# Side-chain swaps in a minibinder for an Imm8 family immunity protein

The target, an Imm8 family immunity protein from an unclassified Paenibacillus: MENVMIHPILKEAHFHEIPEGKKDFCTSVVLDVGVKQKSGSDQFYATVATANGLKEFFVGEAAIAIRGLLLVDSFDITLIKHEIQNILDRCSKTTWEETAISINRFFPWEFDEMKWK

The starting binder, 72 residues long: SKEEYRKAREEFEKEALKKFKEILKKNKGNDKELKKKMKEFMQYVVKEAQKNGLTSITKHLLIIFVKEYKKQ

Co-folded model of the target and the binder:
Amino acid sequence: MENVMIHPILKEAHFHEIPEGKKDFCTSVVLDVGVKQKSGSDQFYATVATANGLKEFFVGEAAIAIRGLLLVDSFDITLIKHEIQNILDRCSKTTWEETAISINRFFPWEFDEMKWK
Amino acid sequence: SKEEYRKAREEFEKEALKKFKEILKKNKGNDKELKKKMKEFMQYVVKEAQKNGLTSITKHLLIIFVKEYKKQ
């Protein structure tokens, strides 16, 4: 009973733009993640890109660091959502806060820097 | 509260995008100056997000800014 795990579920993925007909892309995706059979979600941030699409992020930098990057061959929403869920499946903890902290290692959590008063 | 934090984030995003679009409008037709102003503004947004505890949205915003620039 005390060992009930929180299983995070991707409830919705909000793509900033759908790259219709484009082979190369880089887009921001807002992830609504919550618990199965419970209402509500927290937001997490992903970047989904092809290698060539990601080049748009280099503005003369020798290197950049990106957390939340999902590097793909092509734009396939079903595959993208599937791979995101695979990552979430590895983040289960016994509380939502600890689960969200675990997810934050992969996808920045909206509340990561919120001060609790 | 979580609601107050989300509201502050949304206001930050809205204001940042508004200012970025103003930069695009003011520098239309001068791509060299526009690129300089964009880079300076993007650095400013990163710094302000850090000051306000909103770093989780930084890459999200920068991607949006680049896409707005490319629409021109």
């Amino acid at each position: 009973m005390e060992n009930v795990m929180i299983h995070p579920i991707l409830k919705e993925a909000h793509f900033h733009e759908i790259p219709e007909g484009k082979k190369d892309f880089c887009t921001s995706v807002v992830l609504d993640v919550g618990v199965k059979q419970k209402s509500g979600s927290d937001q997490f941030y992903a970047t989904v890109a092809t290698a060539n699409g990601l080049k748009e992020f280099f503005v003369g930098e020798a290197a950049i660091a990106i957390r939340g990057l999902l590097l793909v061959d092509s734009f396939d929403i079903t595959l993208i959502k599937h791979e995101i869920q695979n990552i979430l499946d590895r983040c289960s903890k016994t509380t939502w806060e600890e689960t969200a902290i675990s997810i934050n290692r992969f996808f920045p959590w909206e509340f990561d820097e919120m001060k609790w008063k | 509260s979580k609601e107050e934090y989300r509201k502050a984030r949304e206001e930050f995003e809205k204001e940042a995008l508004k200012k970025f679009k103003e930069i695009l409008k003011k520098n239309k037709g001068n791509d060299k100056e526009l690129k300089k102003k964009m880079k300076e503004f993007m650095q400013y947004v990163v710094k302000e997000a850090q000051k306000n505890g909103l770093t989780s949205i930084t890459k999200h915003l920068l991607i949006i800014f680049v896409k707005e620039y490319k629409k021109q």

Binder helix 1 lies against a target loop carrying E110, F111 and M114. Binder helix 3 runs from target E113 and P108, across strand residues Y45, S28 and T47, to H16, E17 and F57.

Every structure here, and every gain, loss or lack of change, is estimated by computation rather than measured. Each step makes its swaps in the parent, the best design so far.

## Step 1: K2Q/Y5P/H60Y

Binder K2 and Y5 rest on target F111 and M114, while binder H60 hydrogen-bonds to target S28. What happens when all three change?

Prediction: The trio is strongly harmful. The model cannot place the binder reliably, so new contacts are unknown. Proline may disrupt helix 1, and tyrosine may crowd the strand surface.

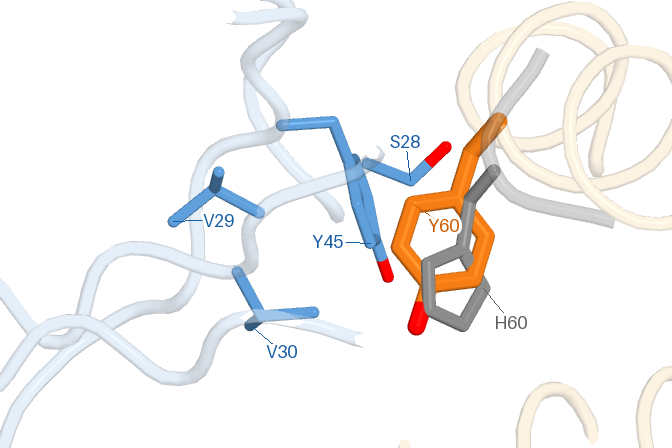
H60Y, with the old side chain gray, the new one orange, and target S28, V30 and Y45 blue. In every panel, a dashed line is a polar contact in that particular model; the text counts only contacts that most of the models share.

## Step 2: K2Y/R6G

Binder K2 touches target F111, M114 and W116; binder R6 bonds to target E110 and the S41 backbone. How do tyrosine and glycine compare?

Prediction: They are highly deleterious, and no trustworthy arrangement of the complex emerges. Glycine cannot supply arginine's bonds and probably loosens the helix.

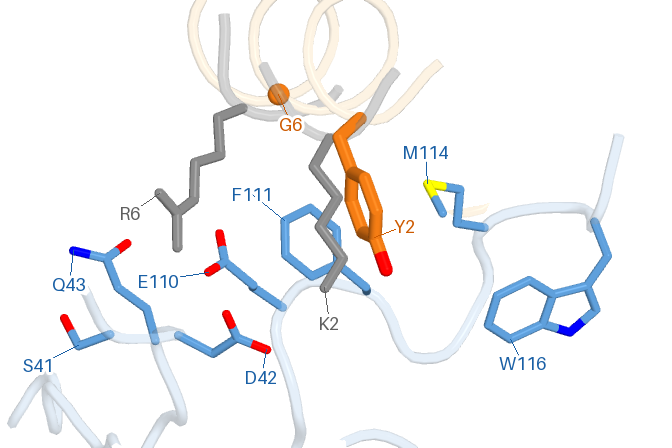
K2Y/R6G beside target S41, E110, F111 and M114.

## Step 3: I63M/K67N

Binder I63 sits among target T27, T47 and F57, and binder K67 forms a salt bridge with target E17. What does replacing both do?

Prediction: The effect is harmful. M63 keeps the same neighbors, but N67 touches only target H16. Losing the bonds to target E17 and the C26 backbone may contribute.

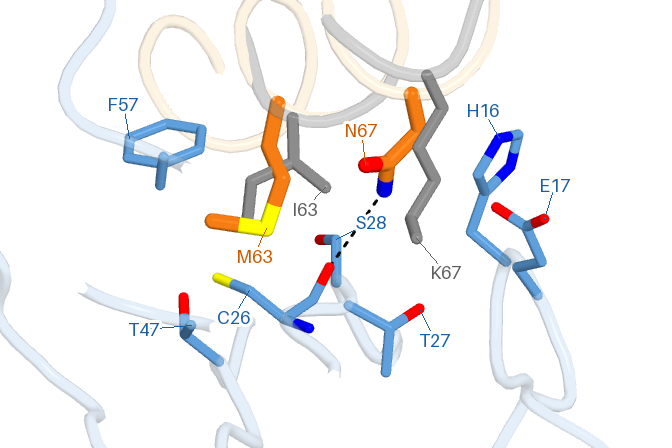
I63M/K67N with target H16, E17, T27 and F57.

## Step 4: R6I/R9S

Both arginines pair with target E110, and R9 also hydrogen-bonds to target Q43 and Y45. How do uncharged residues fare here?

Prediction: This pair is deleterious. I6 retains only target F111, and S9 has no lasting contact, suggesting that this acidic, polar patch suits long, positive side chains.

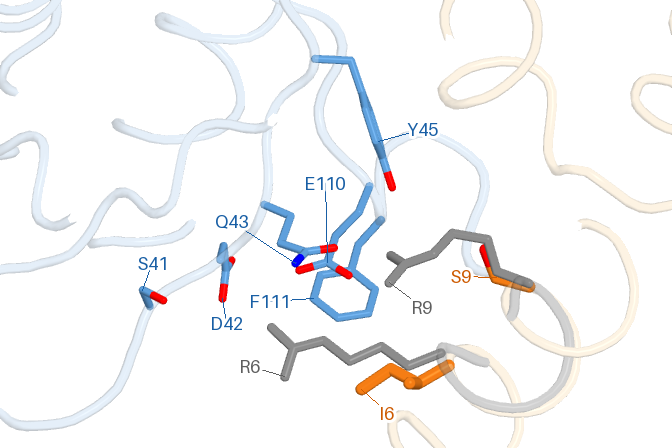
R6I/R9S facing target Q43, Y45, E110 and F111.

## Step 5: L54Y/S56A

The backbone of binder L54 bonds to target E113, and binder S56 lies against target P108. What comes of enlarging one and trimming the other?

Prediction: The swaps are helpful and enter the parent. Y54 only grazes target E113, while A56 stays on target P108. Alanine favors helices and may better suit the nonpolar proline ring, though the contacts show no clear cause.

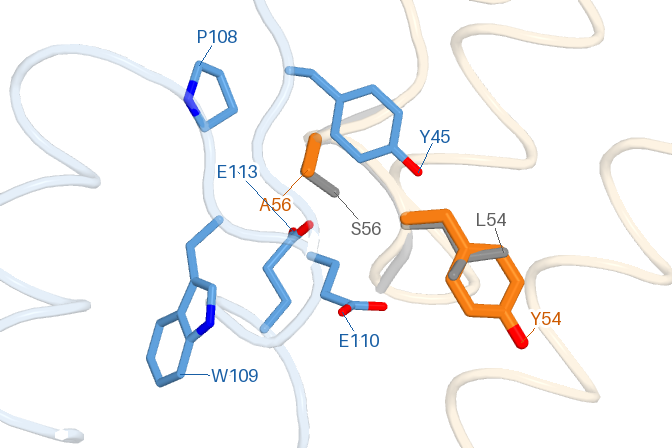
L54Y/S56A near target Y45, P108 and E113.

## Step 6: Y5F/K59S

Binder Y5 leans on target F111 and M114, whereas binder K59 just brushes target T47, A65 and I66. What if both shrink?

Prediction: The result is beneficial and becomes the parent. F5 keeps both hydrophobic partners, and S59 hydrogen-bonds to the target R67 backbone. A short polar side chain may fit better there, but either swap could be responsible.

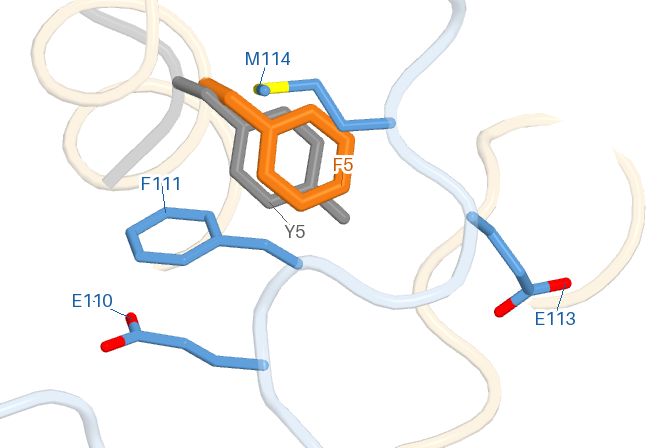
Y5F against target F111 and M114.

## Step 7: K2L/Y54F/K67P

Binder K2 contacts target F111 and M114, Y54 skims target E113, and K67 pairs with target E17. How does a less polar set perform?

Prediction: It is severely harmful. L2 keeps its neighbors, F54 has no stable partner, and P67 meets only target F57. Proline lacks the backbone hydrogen that a helix needs and probably distorts helix 3.

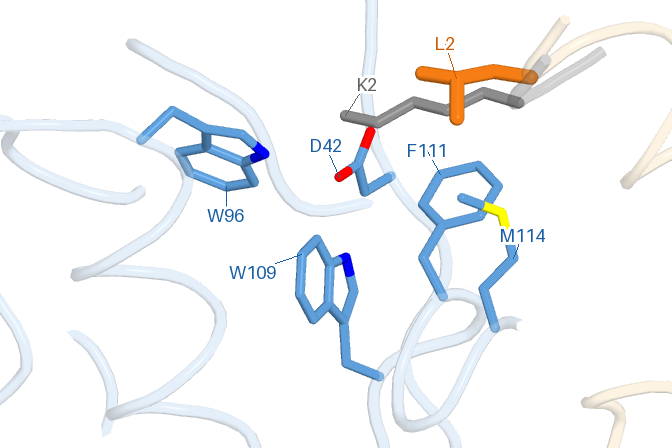
K2L beside target D42, F111 and M114.

## Step 8: E13L/K39R/I64L

Binder E13 and K39 lightly touch target Y45 and G60, respectively, and binder I64 rests on target H16. What do swaps at these edges bring?

Prediction: Together they are deleterious. L13 makes no steady contact, R39 bonds to the target G60 backbone, and L64 stays on target H16. Binder R9 loses its hydrogen bond to target Y45, a possible cause.

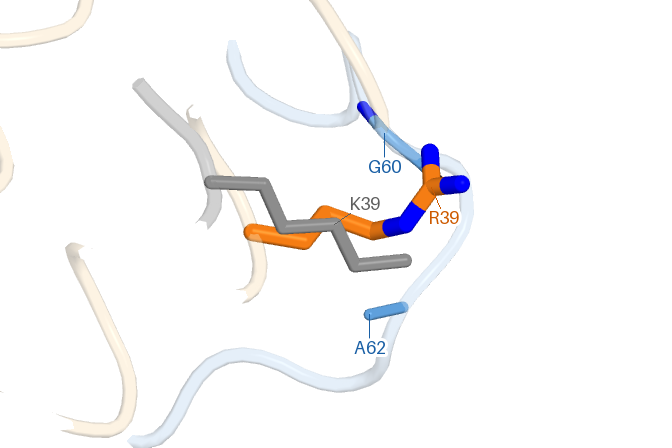
K39R near target G60 and A62.

## Step 9: K2M/F5W

Binder K2 and F5 share target F111 and M114. How does that patch receive methionine and tryptophan?

Prediction: The change is harmful, although both keep those partners and W5 adds a bond to the target E110 backbone. Binder R6 loses its bond to target S41, so the larger ring may shift helix 1.

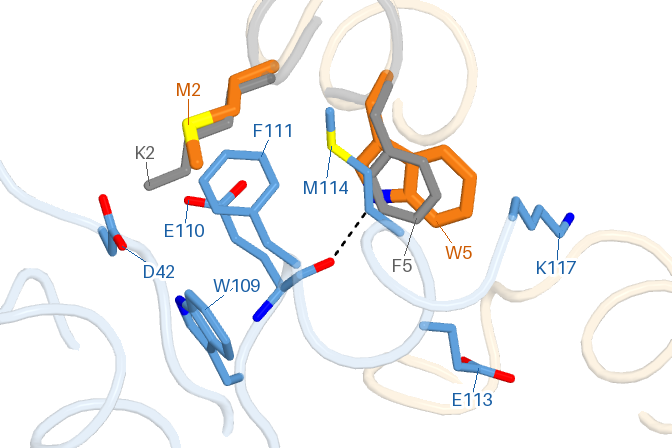
K2M/F5W with target E110, F111, E113 and M114.

## Step 10: F5L/A56V

Binder F5 covers target F111 and M114, and binder A56 abuts target P108. What do branched aliphatic side chains do here?

Prediction: They are strongly deleterious. L5 holds the same partners and V56 additionally reaches target Y45, but binder S59 loses its bond to target R67. Valine may be too bulky for helix 3 to sit closely.

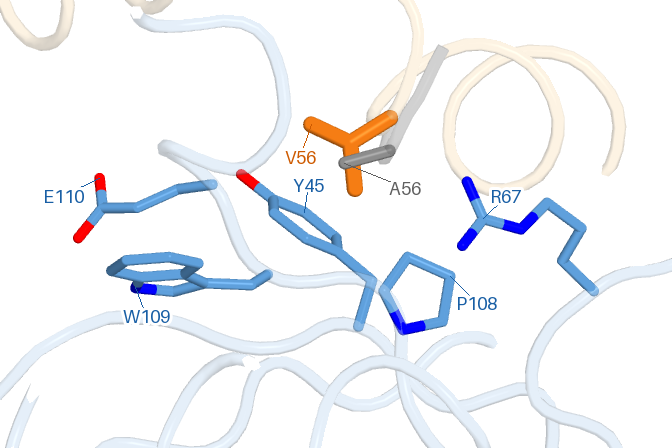
A56V among target Y45, R67 and P108.

## Step 11: G53P/K70R

Binder G53, in a loop, scarcely meets target E113, while binder K70 bonds to the target E56 backbone. What follows from swapping both?

Prediction: The outcome is very harmful. Yet P53 settles against target E113, and R70 bonds to the target E56 and F58 backbones. Proline may strain the loop before helix 3; binder R6 also loses its bond to target S41.

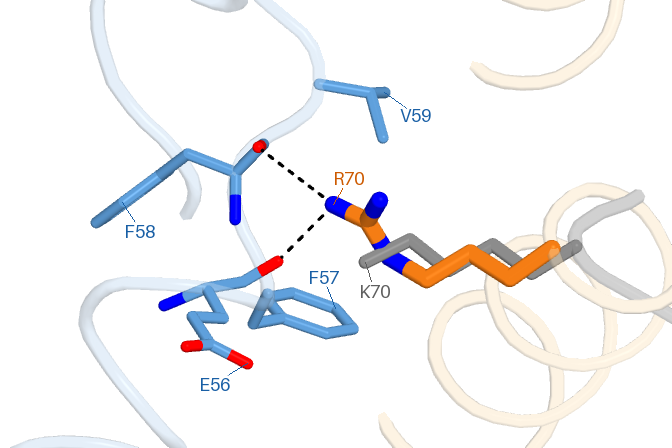
K70R alongside target E56, F57 and F58.

## Step 12: F5M/Y54H/A56S

Binder F5 sits on target F111 and M114, Y54 grazes target E113, and A56 meets target P108. How does this trio, which restores serine 56, fare?

Prediction: It is deleterious. M5 adds target E113, while H54 and S56 keep the parent's contacts. These contacts do not explain the decline, though it fits a preference for alanine at 56.

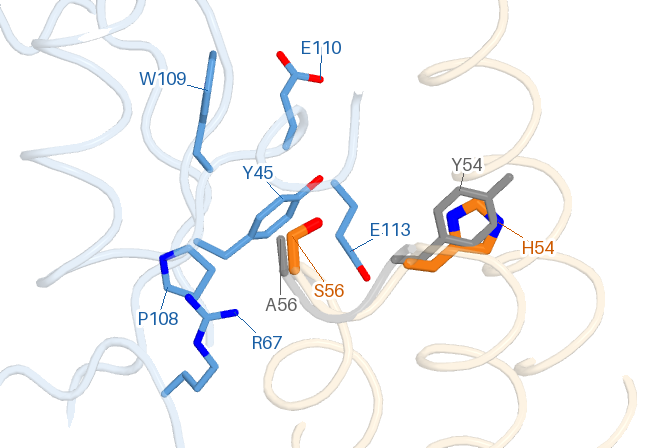
Y54H/A56S near target P108 and E113.

## Step 13: F5H/T55K

Binder F5 touches target F111 and M114; binder T55 hydrogen-bonds to target R67 and E113. What do histidine and lysine offer?

Prediction: Their net effect is harmful. H5 keeps its neighbors and bonds to the target E110 backbone. K55 trades threonine's hydrogen bonds for a salt bridge with target E113, which may be poor compensation.

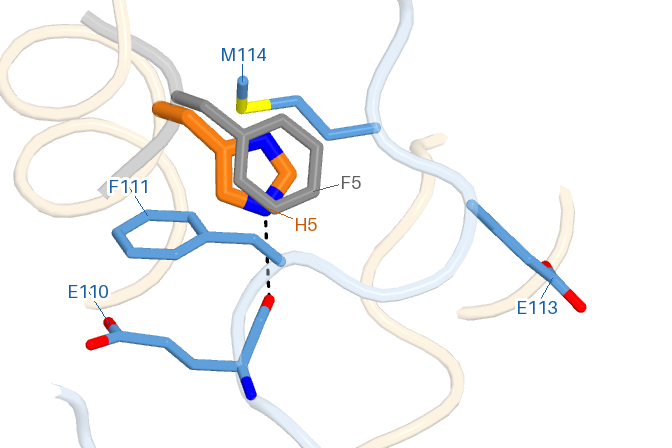
F5H beside target E110, F111 and M114.

## Step 14: T55M/V66M/K67S

Along binder helix 3, T55 bonds to target R67 and E113, V66 touches target F57 and V59, and K67 pairs with target E17. What if all three are replaced?

Prediction: The combination is beneficial and is carried forward. M55 lies against target E113 and bonds through its backbone to target R67 and E113. M66 rests on target F57, and S67 hydrogen-bonds to target E17. Binder L62 and I63 now reach target F58, so helix 3 may bury more hydrophobic surface.

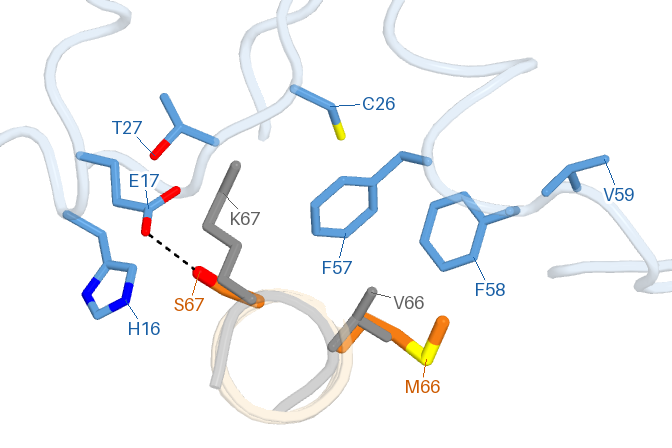
V66M/K67S with target E17, F57, F58 and V59.

## Step 15: Y54F/M66K

Binder Y54 bonds through its backbone to target E113, and binder M66 lies on target F57. What does removing a hydroxyl and adding a charge do?

Prediction: The pair is neutral, and the parent stays. F54 keeps the backbone bond, which needs no hydroxyl. K66 pairs with target E61 and still touches target F57, its long carbon chain perhaps standing in for methionine.

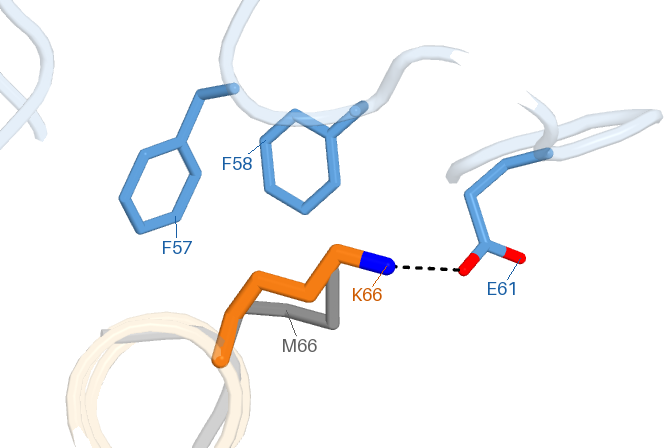
M66K near target F57, F58 and E61.

## Step 16: K2V/I57N

Binder K2 now has a salt bridge with target D42, and binder I57 leans on target Y45. How do valine and asparagine compare?

Prediction: They are highly harmful. V2 touches target F111 and M114 but cannot form the bridge. N57 remains on target Y45, whose ring probably prefers a nonpolar partner. Binder Y54, S59 and K70 also lose hydrogen bonds.

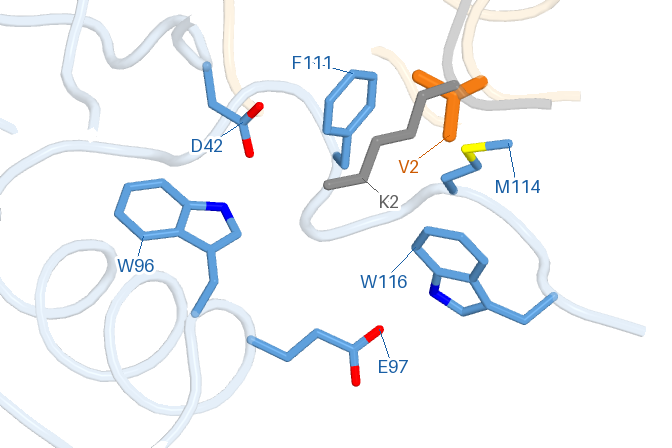
K2V facing target D42, F111 and M114.

## Step 17: S1P/R9Y

Binder S1 hardly reaches target M114, while binder R9 bonds to target Q43, Y45 and E110. What happens with a ring at each position?

Prediction: The design suffers a deleterious change. P1 remains peripheral, and Y9 lies against target Y45 and E110 without arginine's bonds, the likely cost.

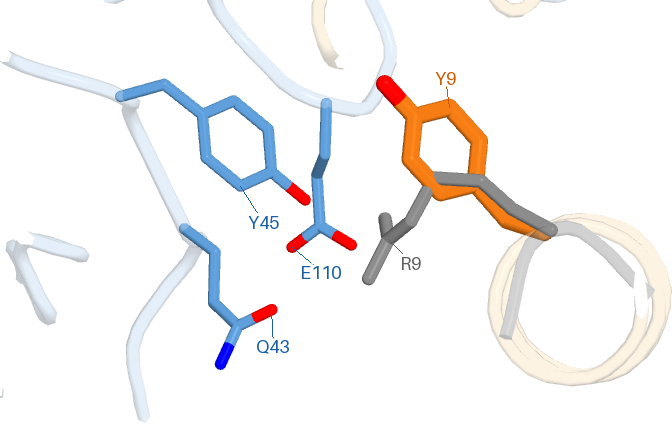
R9Y among target Q43, Y45 and E110.

## Step 18: S1T/F5M/I64N

Binder S1 skims target M114, F5 rests on target F111 and M114, and I64 touches target H16. Where do these swaps lead?

Prediction: They are severely deleterious. T1 has no steady partner, while M5 and N64 keep theirs and N64 adds a bond to target S28. Binder K2, R6 and L62 lose contact with target M114, F111 and F58, respectively, suggesting a looser fit for both helices.

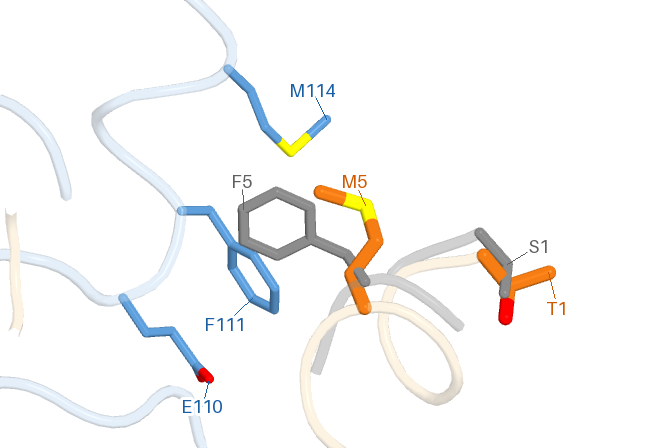
S1T/F5M beside target E110, F111 and M114.

## Step 19: R9Y/Y54E/S59Q

Binder R9 pairs with target E110, the Y54 backbone bonds to target E113, and S59 bonds to the target R67 backbone. What does reworking these links do?

Prediction: It is strongly harmful. Y9 bonds to the target E110 backbone and Q59 adds a bond to target T47, but the salt bridges from binder positions 2 and 9 disappear. E54 only brushes target E113, possibly repelled by its like charge.

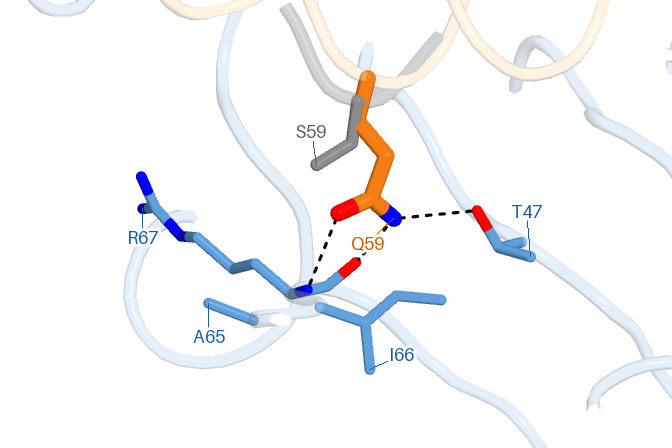
S59Q with target T47, I66 and R67.

## The final design: Y5F/L54Y/T55M/S56A/K59S/V66M/K67S

The best design combines steps 5, 6 and 14 and is predicted to be far better than the start, with a confidently modelled interface.

Its sequence: SKEEFRKAREEFEKEALKKFKEILKKNKGNDKELKKKMKEFMQYVVKEAQKNGYMAITSHLLIIFMSEYKKQ

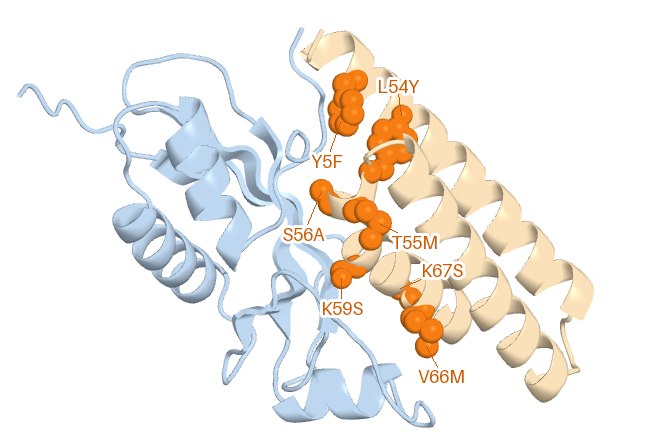
The final complex, with the target pale blue, the binder pale orange and the changed side chains as orange spheres.

## What does this target want from a binder?

Because the swaps always come in groups, preferences at single positions are inferences. On binder helix 1, the predictions favor positive K2, R6 and R9 opposite target D42 and E110, with phenylalanine at 5 against target F111 and M114.

On helix 3, they favor small residues where the binder approaches closely: A56 at target P108 and S59 at the target R67 backbone. Nonpolar I57, L62, I63 and I64 cover target Y45, F57, F58 and H16, while binder H60 bonds to target S28. Binder M55, M66 and S67 are favored as a set, and phenylalanine at 54 with lysine at 66 is tolerated.

The predictions disfavor proline or glycine within the helices, proline at 53, loss of the positive charges at 2, 6 and 9, added bulk at 56, and asparagine in place of I57 or I64. An extra modelled hydrogen bond often fails to help when established contacts are lost elsewhere.